Mutations in a minibinder against the flagellar secretion chaperone FliS

The starting design is a 65-residue, three-helix minibinder modelled on FliS from an unclassified Candidatus Arthromitus. No experiment lies behind this account: the structures and the verdicts on binding are all computed.

Target sequence: MLNARDTYKNSSINNVSKEKLLIMLVEGGVKFCKIAKLAFKTNNLKEIHTNLVKAQDIFYELMITLDTEKGGVWAENLKSIYAFIIDRLSRCNIEKNEAILDEVFPVVQEVNDMWQEVYKKVVNSK

Starting design: KLKKKDKSSLKEVFKRLMKKLKKKVKKASKEEAYFFLQAQEDSFTQAFQKKAEERYFDRKKKKKR

Modelled complex:
């Protein structure tokens, strides 16, 4: 019954749905981390900084908007994951240490994978 | 300054925690998944969405130079 893909499917370019925005944000987090990984290969410090900050900002926004009263223990644990990601990305950027990015990137990917699964369950409704 | 357990165990703790969250989502009913989704996105305001679009996803931003 509740089928978000029938809601606001680019019928207006003014707003994307909240569900689509969430997916775009987590995909963006993965994308900016990947761009930063490439920037490390070329020692492009400006691109490293810019993209790590964008990834940090995305996960910070996700952390502060997450409602742990509504989401309970699952959401509390997810908030800790967001905080961990933010800390590691910040540390990576301060130290310019690609190894730190390599350590946290799998967790970033797993967060994206998790939200993709949630989206499929709710929006693609089977 | 670097503690052996801090370097290794912290990463593993969060990887295990993430695995537990994904497992709960995988087993979740549609209704449970809906509640997880709402916990994250109900606080998204129009102002938040506009900020995100401008900051992270502006593919149509003016970069004619």
């Amino acid at each position: 019954m509740l089928n978000a893909r029938d809601t606001y499917k680019n019928s207006s370019i003014n707003n994307v749905s909240k569900e689509k925005l969430l997916i775009m944000l987590v995909e963006g987090g993965v994308k900016f981390c990947k761009i930063a990984k490439l920037a490390f290969k070329t020692n492009n410090l400006k691109e490293i900084h810019t993209n790590l900050v964008k990834a940090q900002d995305i996960f910070y926004e996700l952390m502060i908007t997450l409602d742990t009263e509504k989401g309970g223990v699952w959401a509390e644990n997810l908030k800790s994951i967001y905080a961990f990601i933010i800390d590691r990305l910040s540390r990576c950027n301060i130290e310019k240490n690609e190894a730190i990015l390599d350590e946290v990137f799998p967790v970033v990917q797993e967060v994206n994978d998790m939200w993709q699964e949630v989206y499929k369950k709710v929006v693609n409704s089977k | 300054k670097l503690k052996k357990k801090d370097k290794s165990s912290l990463k593993e703790v969060f990887k295990r925690l993430m695995k537990k969250l994904k497992k709960k989502v995988k087993k979740a009913s549609k209704e449970e998944a809906y509640f997880f989704l709402q916990a994250q996105e109900d606080s998204f305001t129009q102002a938040f969405q506009k900020k995100a679009e401008e900051r992270y996803f502006d593919r149509k931003k003016k970069k004619k130079r």

The binder's first helix lies along the target's Trp74, Ile81, Phe84 and Met114. Its second runs from the target's Val122 toward Leu62 and Thr65, and a loop leads into the third, which covers the target's Leu21, Leu25 and Ile58. Each step mutates the best design so far and is compared with it.

Step 1 changes Met18 to Phe, Lys30 to Tyr and Phe57 to Leu, and the modelled interface deteriorates. In the first helix, Phe18 misses the target's Met114, which the flexible methionine reaches. Tyr30 trades a hydrogen bond to the target's Ser125 for contact with Val122, while Leu57 keeps the same partners. The starting design stays.

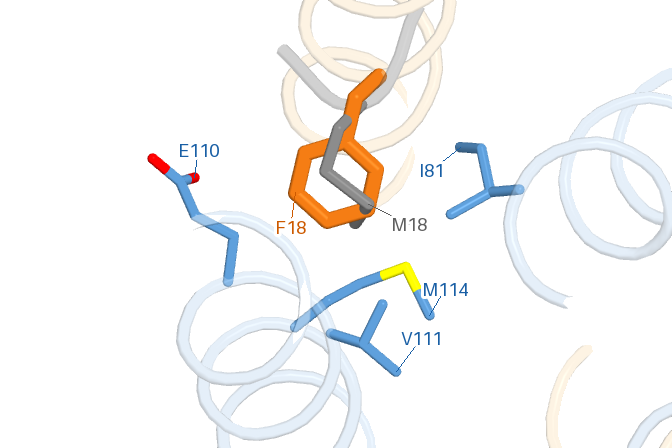
Met18 to Phe beside the target's Ile81, Glu110, Val111 and Met114, with the old side chain gray, the new one orange and target residues blue. Dashes in these pictures mark polar contacts in a single prediction; only those that persist from model to model count as bonds in the text.

Step 2 tries Leu10 to Val, Leu21 to Phe and Ala39 to Ile. The predicted effect is negative. Phe21 adds the target's Ile81, Val10 grazes its Phe84, and Ile39 fills space by its Leu66, Gly71 and Trp74. The binder's Val25 loses that tryptophan, so the added bulk may displace existing packing. All three are dropped.

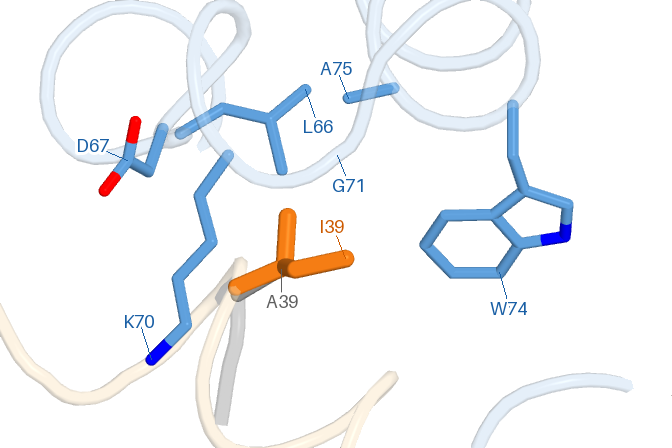
Ala39 to Ile among the target's Leu66, Asp67, Lys70, Gly71, Trp74 and Ala75.

With Phe14 to Trp, Val25 to Leu and Phe57 to Tyr, step 3 is predicted to bind more weakly. Each larger side chain gives up something on the target: Trp14 leaves Ser80 and Ile81 while gaining Val107, Leu25 leaves Trp74, and Tyr57 leaves Leu25. The starting design remains the best so far.

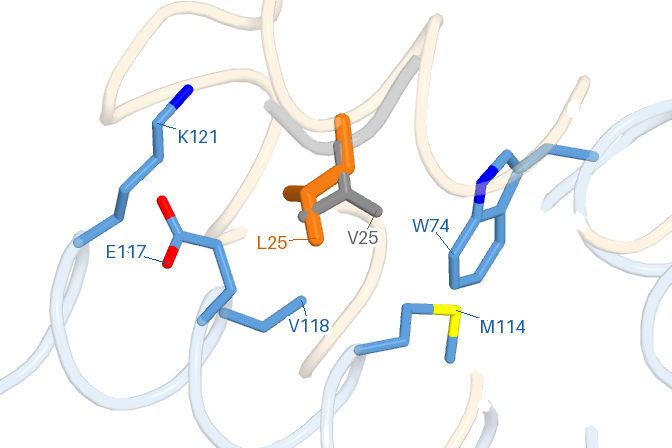
Val25 to Leu with the target's Trp74, Met114, Glu117, Val118 and Lys121.

Step 4 makes Lys11 to Ala, Met18 to Ala and Tyr56 to Phe, and the modelled interface improves. Ala11 adds the target's Phe84, while Ala18 retains only Glu110. Nearby, the binder's Phe14 and Lys15 gain the target's Val107 and Pro106, suggesting that smaller side chains let the first helix settle differently. Phe56 keeps the tyrosine's contacts without its hydroxyl. Credit cannot be divided, and all three are carried forward.

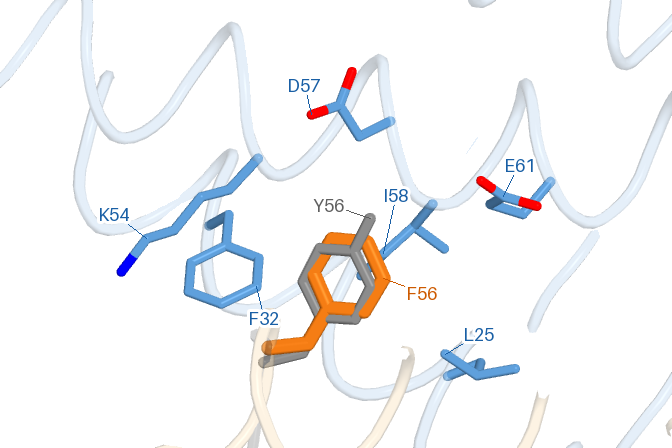
Tyr56 to Phe against the target's Leu25, Phe32, Lys54, Asp57, Ile58 and Glu61.

Step 5, Gln40 to Thr, Glu41 to Ile and Phe48 to Tyr, is predicted to be damaging. From the second helix, Gln40 hydrogen-bonds to the target's Thr65, Tyr82 and Leu62 backbone, and the shorter threonine makes none of these bonds. Ile41 cannot keep the glutamate's bond to the target's Glu19 backbone, and Tyr48 withdraws from its Leu21 and Leu25. The step 4 design stands.

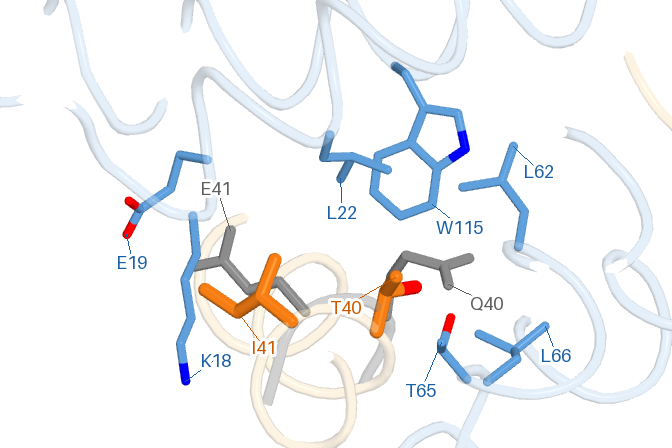
Gln40 to Thr and Glu41 to Ile near the target's Lys18, Glu19, Leu22, Leu62, Thr65, Leu66 and Trp115.

In step 6, Phe14 to His, Lys26 to Leu and Gln40 to Asp have a strongly negative predicted effect. His14 keeps most of the phenylalanine's partners, and Leu26 preserves a backbone bond to the target's Lys121. Asp40 loses the glutamine's hydrogen bonds and brings a charge toward a largely nonpolar pocket, which is the likeliest cost. Nothing is kept.

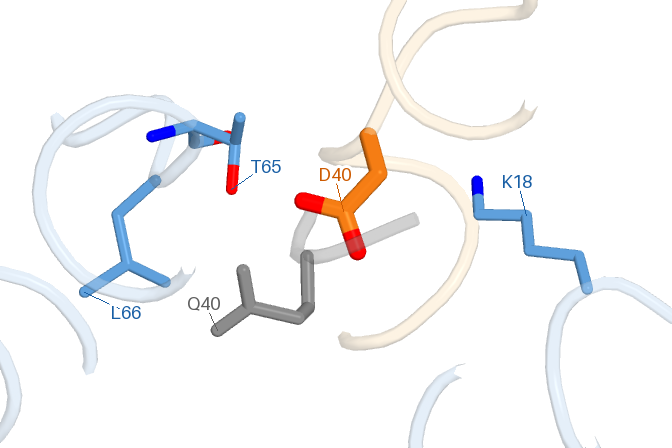
Gln40 to Asp by the target's Lys18, Thr65 and Leu66, with the old binder overlaid on the new pose.

Step 7 introduces Lys19 to Trp, Leu21 to Ile and Leu37 to Pro, and the modelled interface deteriorates sharply. Trp19 only brushes the target's Glu110, Ile21 loses its Asn77, and Pro37 loses its Val122. Proline lacks a backbone hydrogen-bond donor and may distort the second helix. This set is also discarded.

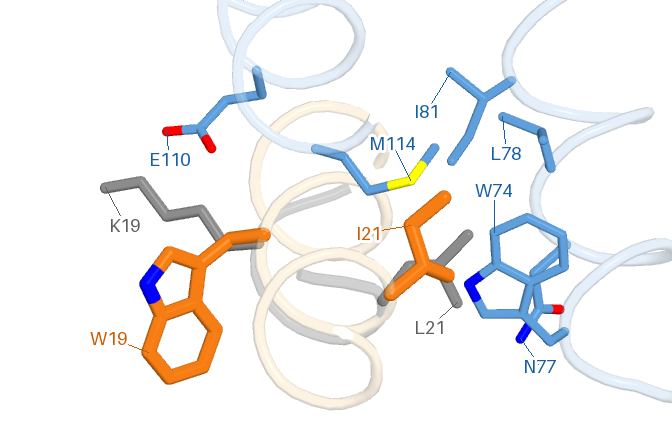
Leu21 to Ile and Lys19 to Trp with the target's Trp74, Asn77, Leu78, Ile81, Glu110 and Met114.

For step 8, Phe14 to Arg, Lys15 to Arg and Tyr34 to Arg are predicted to be tolerated, with little net change. Arg14 still lies against the target's Ile81, Phe84 and Val107, and Arg34 against its Val122, so arginine's long stem can apparently stand in for a ring. Arg15 adds the target's Glu110. Without a gain, the step 4 design stays.

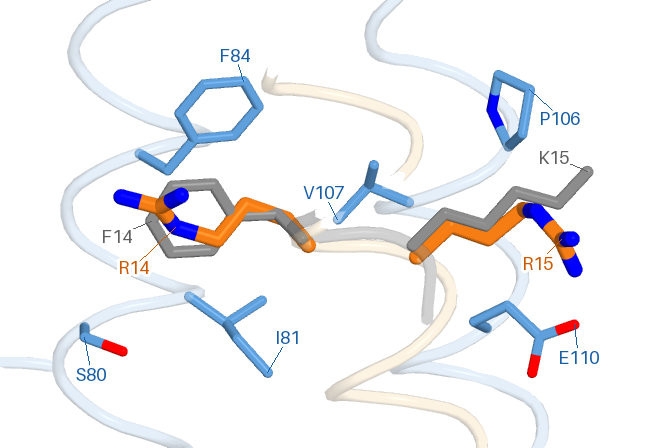
Phe14 to Arg and Lys15 to Arg along the target's Ser80, Ile81, Phe84, Pro106, Val107 and Glu110.

Step 9 combines Lys22 to His, Ala33 to Glu and Gln40 to Ser, and is predicted to bind far more weakly. His22 swaps a salt bridge to the target's Glu110 for a hydrogen bond, and Glu33 gains a bond to its Ser125. Ser40 seems too short for the glutamine's polar partners and leaves the pocket almost empty. None is retained.

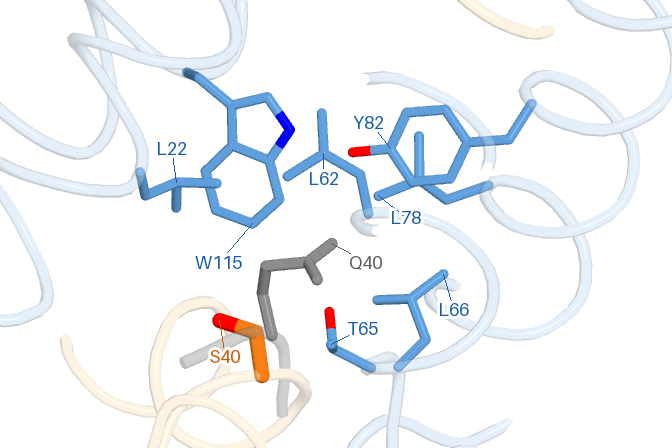
Gln40 to Ser amid the target's Leu22, Leu62, Thr65, Leu66, Leu78, Tyr82 and Trp115.

Glu41 to Asp, Arg59 to Thr and Lys60 to Glu make up step 10, whose predicted effect is negative. Asp41 retains the charge but loses the bond to the target's Glu19 backbone, so reach probably matters here. Binder positions 59 and 60 have little target contact before or after. The best design so far is unchanged.

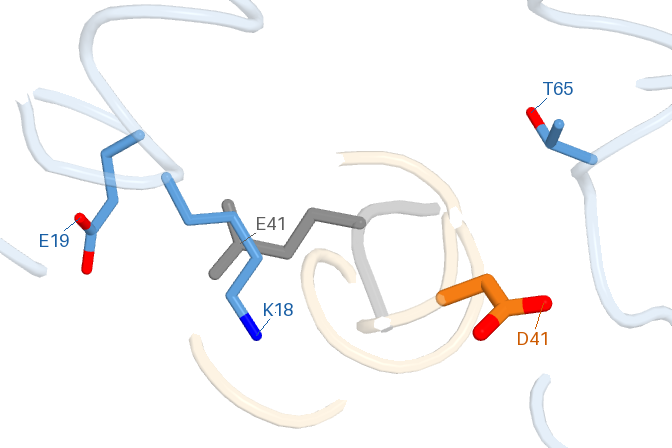
Glu41 to Asp near the target's Lys18, Glu19 and Thr65.

Step 11 takes Lys7 to Glu, Leu10 to Trp and Leu21 to Trp, and the modelled interface deteriorates. Glu7 is peripheral, and Trp10 meets the target's Phe84 as leucine does. Trp21 loses the target's Leu78, Ile81 and Met114, while the binder's Lys24 and Val25 come off Trp74, as though the ring were too large for the groove. These mutations are dropped.

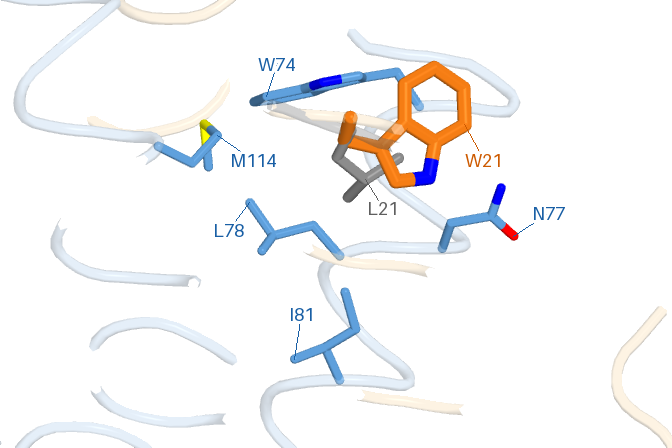
Leu21 to Trp beside the target's Trp74, Asn77, Leu78, Ile81 and Met114.

Step 12, with Lys7 to Gln, Phe56 to Arg and Arg59 to Phe, is predicted to bind more weakly. Gln7 and Phe59 offer little or no contact. Arg56 abandons the target patch around Leu25, Phe32 and Ile58, whose nonpolar surface presumably suits a ring better. The step 4 design holds.

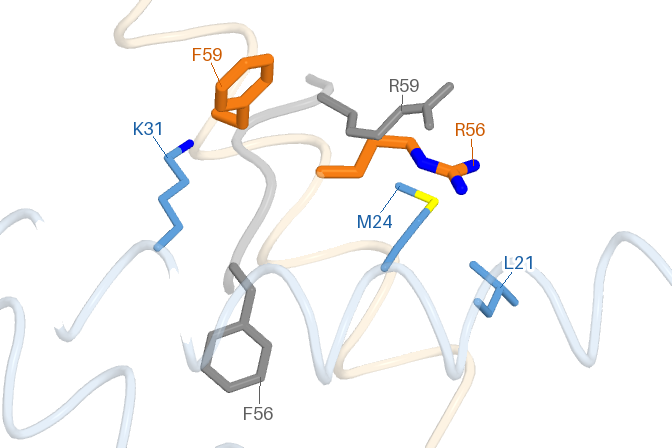
Phe56 to Arg and Arg59 to Phe with the target's Leu21, Met24 and Lys31, the old binder overlaid on the new pose.

In step 13, Val25 to Gly, Phe36 to Gln and Phe56 to Leu are predicted to be severely damaging. The binder shifts on the target. Gly25 has no side chain to meet the target's Trp74, Met114 or Val118, and may loosen the first helix. Gln36 still touches that tryptophan, but Leu56, though hydrophobic, finds no stable partner. The set is rejected.

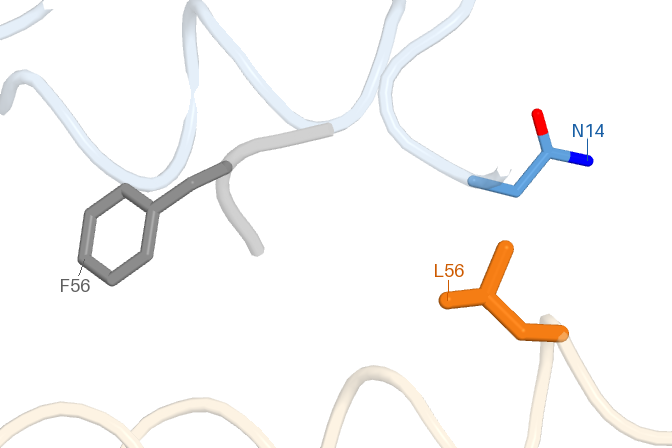
Phe56 to Leu with the target's Asn14, the old binder overlaid on the new pose.

Step 14 changes Leu10 to Tyr, Tyr34 to Met and Leu37 to Val, with a negative predicted effect. Tyr10 and Met34 keep their partners. The shorter Val37 only skims the target's Glu19, Val118 and Val122, where leucine sits firmly, which may explain the decline. The step 4 design is retained.

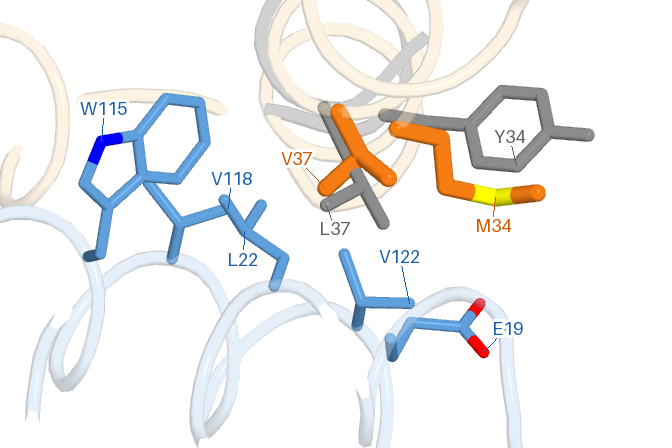
Leu37 to Val and Tyr34 to Met near the target's Glu19, Leu22, Trp115, Val118 and Val122.

With Phe44 to Trp, Ala52 to Leu and Arg59 to Ile, step 15 is predicted to bind more tightly. In the loop, Trp44 adds the target's Leu21 and Leu62 and hydrogen-bonds to its Thr65, plausibly through the ring nitrogen. Leu52 turns glancing contact with the target's Leu21 and Leu25 into firm packing, while Ile59 stays clear. Fuller coverage of this hydrophobic surface probably helps, and the three together form the new best design so far.

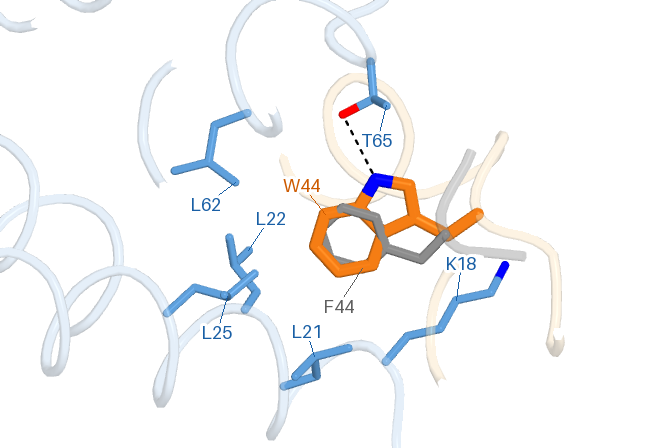
Phe44 to Trp among the target's Lys18, Leu21, Leu22, Leu25, Leu62 and Thr65.

Step 16 tries Leu21 to Ile, Ser43 to Gln and Lys62 to Phe, and the modelled interface is essentially unchanged. Ile21 keeps the leucine's neighbours except the target's Asn77, and the other two make little or no contact. This suggests that isoleucine was not the main problem in step 7. The mutations are not adopted.

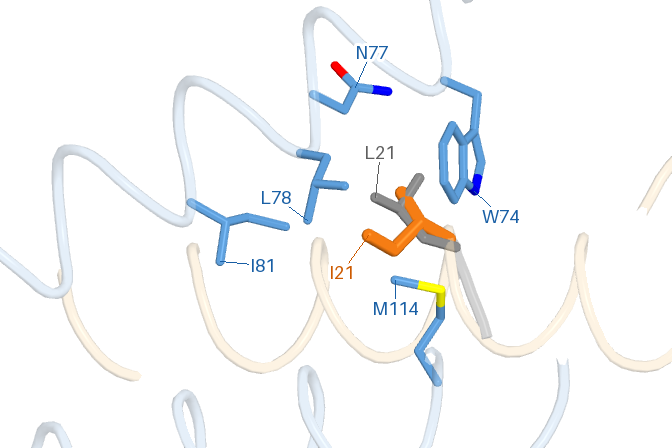
Leu21 to Ile against the target's Trp74, Asn77, Leu78, Ile81 and Met114.

The overall best is the step 15 design, carrying Ala11, Ala18, Trp44, Leu52, Phe56 and Ile59. Its interface is confidently modelled and predicted to be far better than the starting one.

Final design: KLKKKDKSSLAEVFKRLAKKLKKKVKKASKEEAYFFLQAQEDSWTQAFQKKLEERFFDIKKKKKR

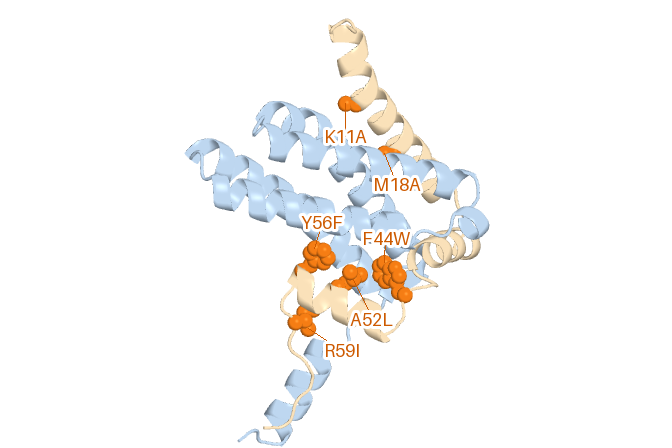
The final complex, with the target pale blue, the binder pale orange and side chains that differ from the start as orange spheres.

The predictions favor hydrophobic side chains sized to each site, though every mutation was judged alongside others. In the binder's first helix, that means leucine or isoleucine at 21 and valine at 25 around the target's Trp74 and Met114, with alanines at 11 and 18. The second helix does best with Leu37 against the target's Val118 and Val122. Further along, Trp44, Leu52 and an aromatic ring at 56 cover the target's surface around Leu21, Leu25 and Ile58.

Among the binder's polar residues, the models favor Gln40, long enough to reach the target's Thr65 and Tyr82, along with Glu41 and a Lys22 facing the target's Glu110 and Asp113. Binder positions 14, 15 and 34 appear to accept arginine. The changes to avoid, on these predictions, are shorter side chains at 37, 40 or 41, aromatic bulk at 21, loss of the ring at 56, and glycine or proline within the contacting helices.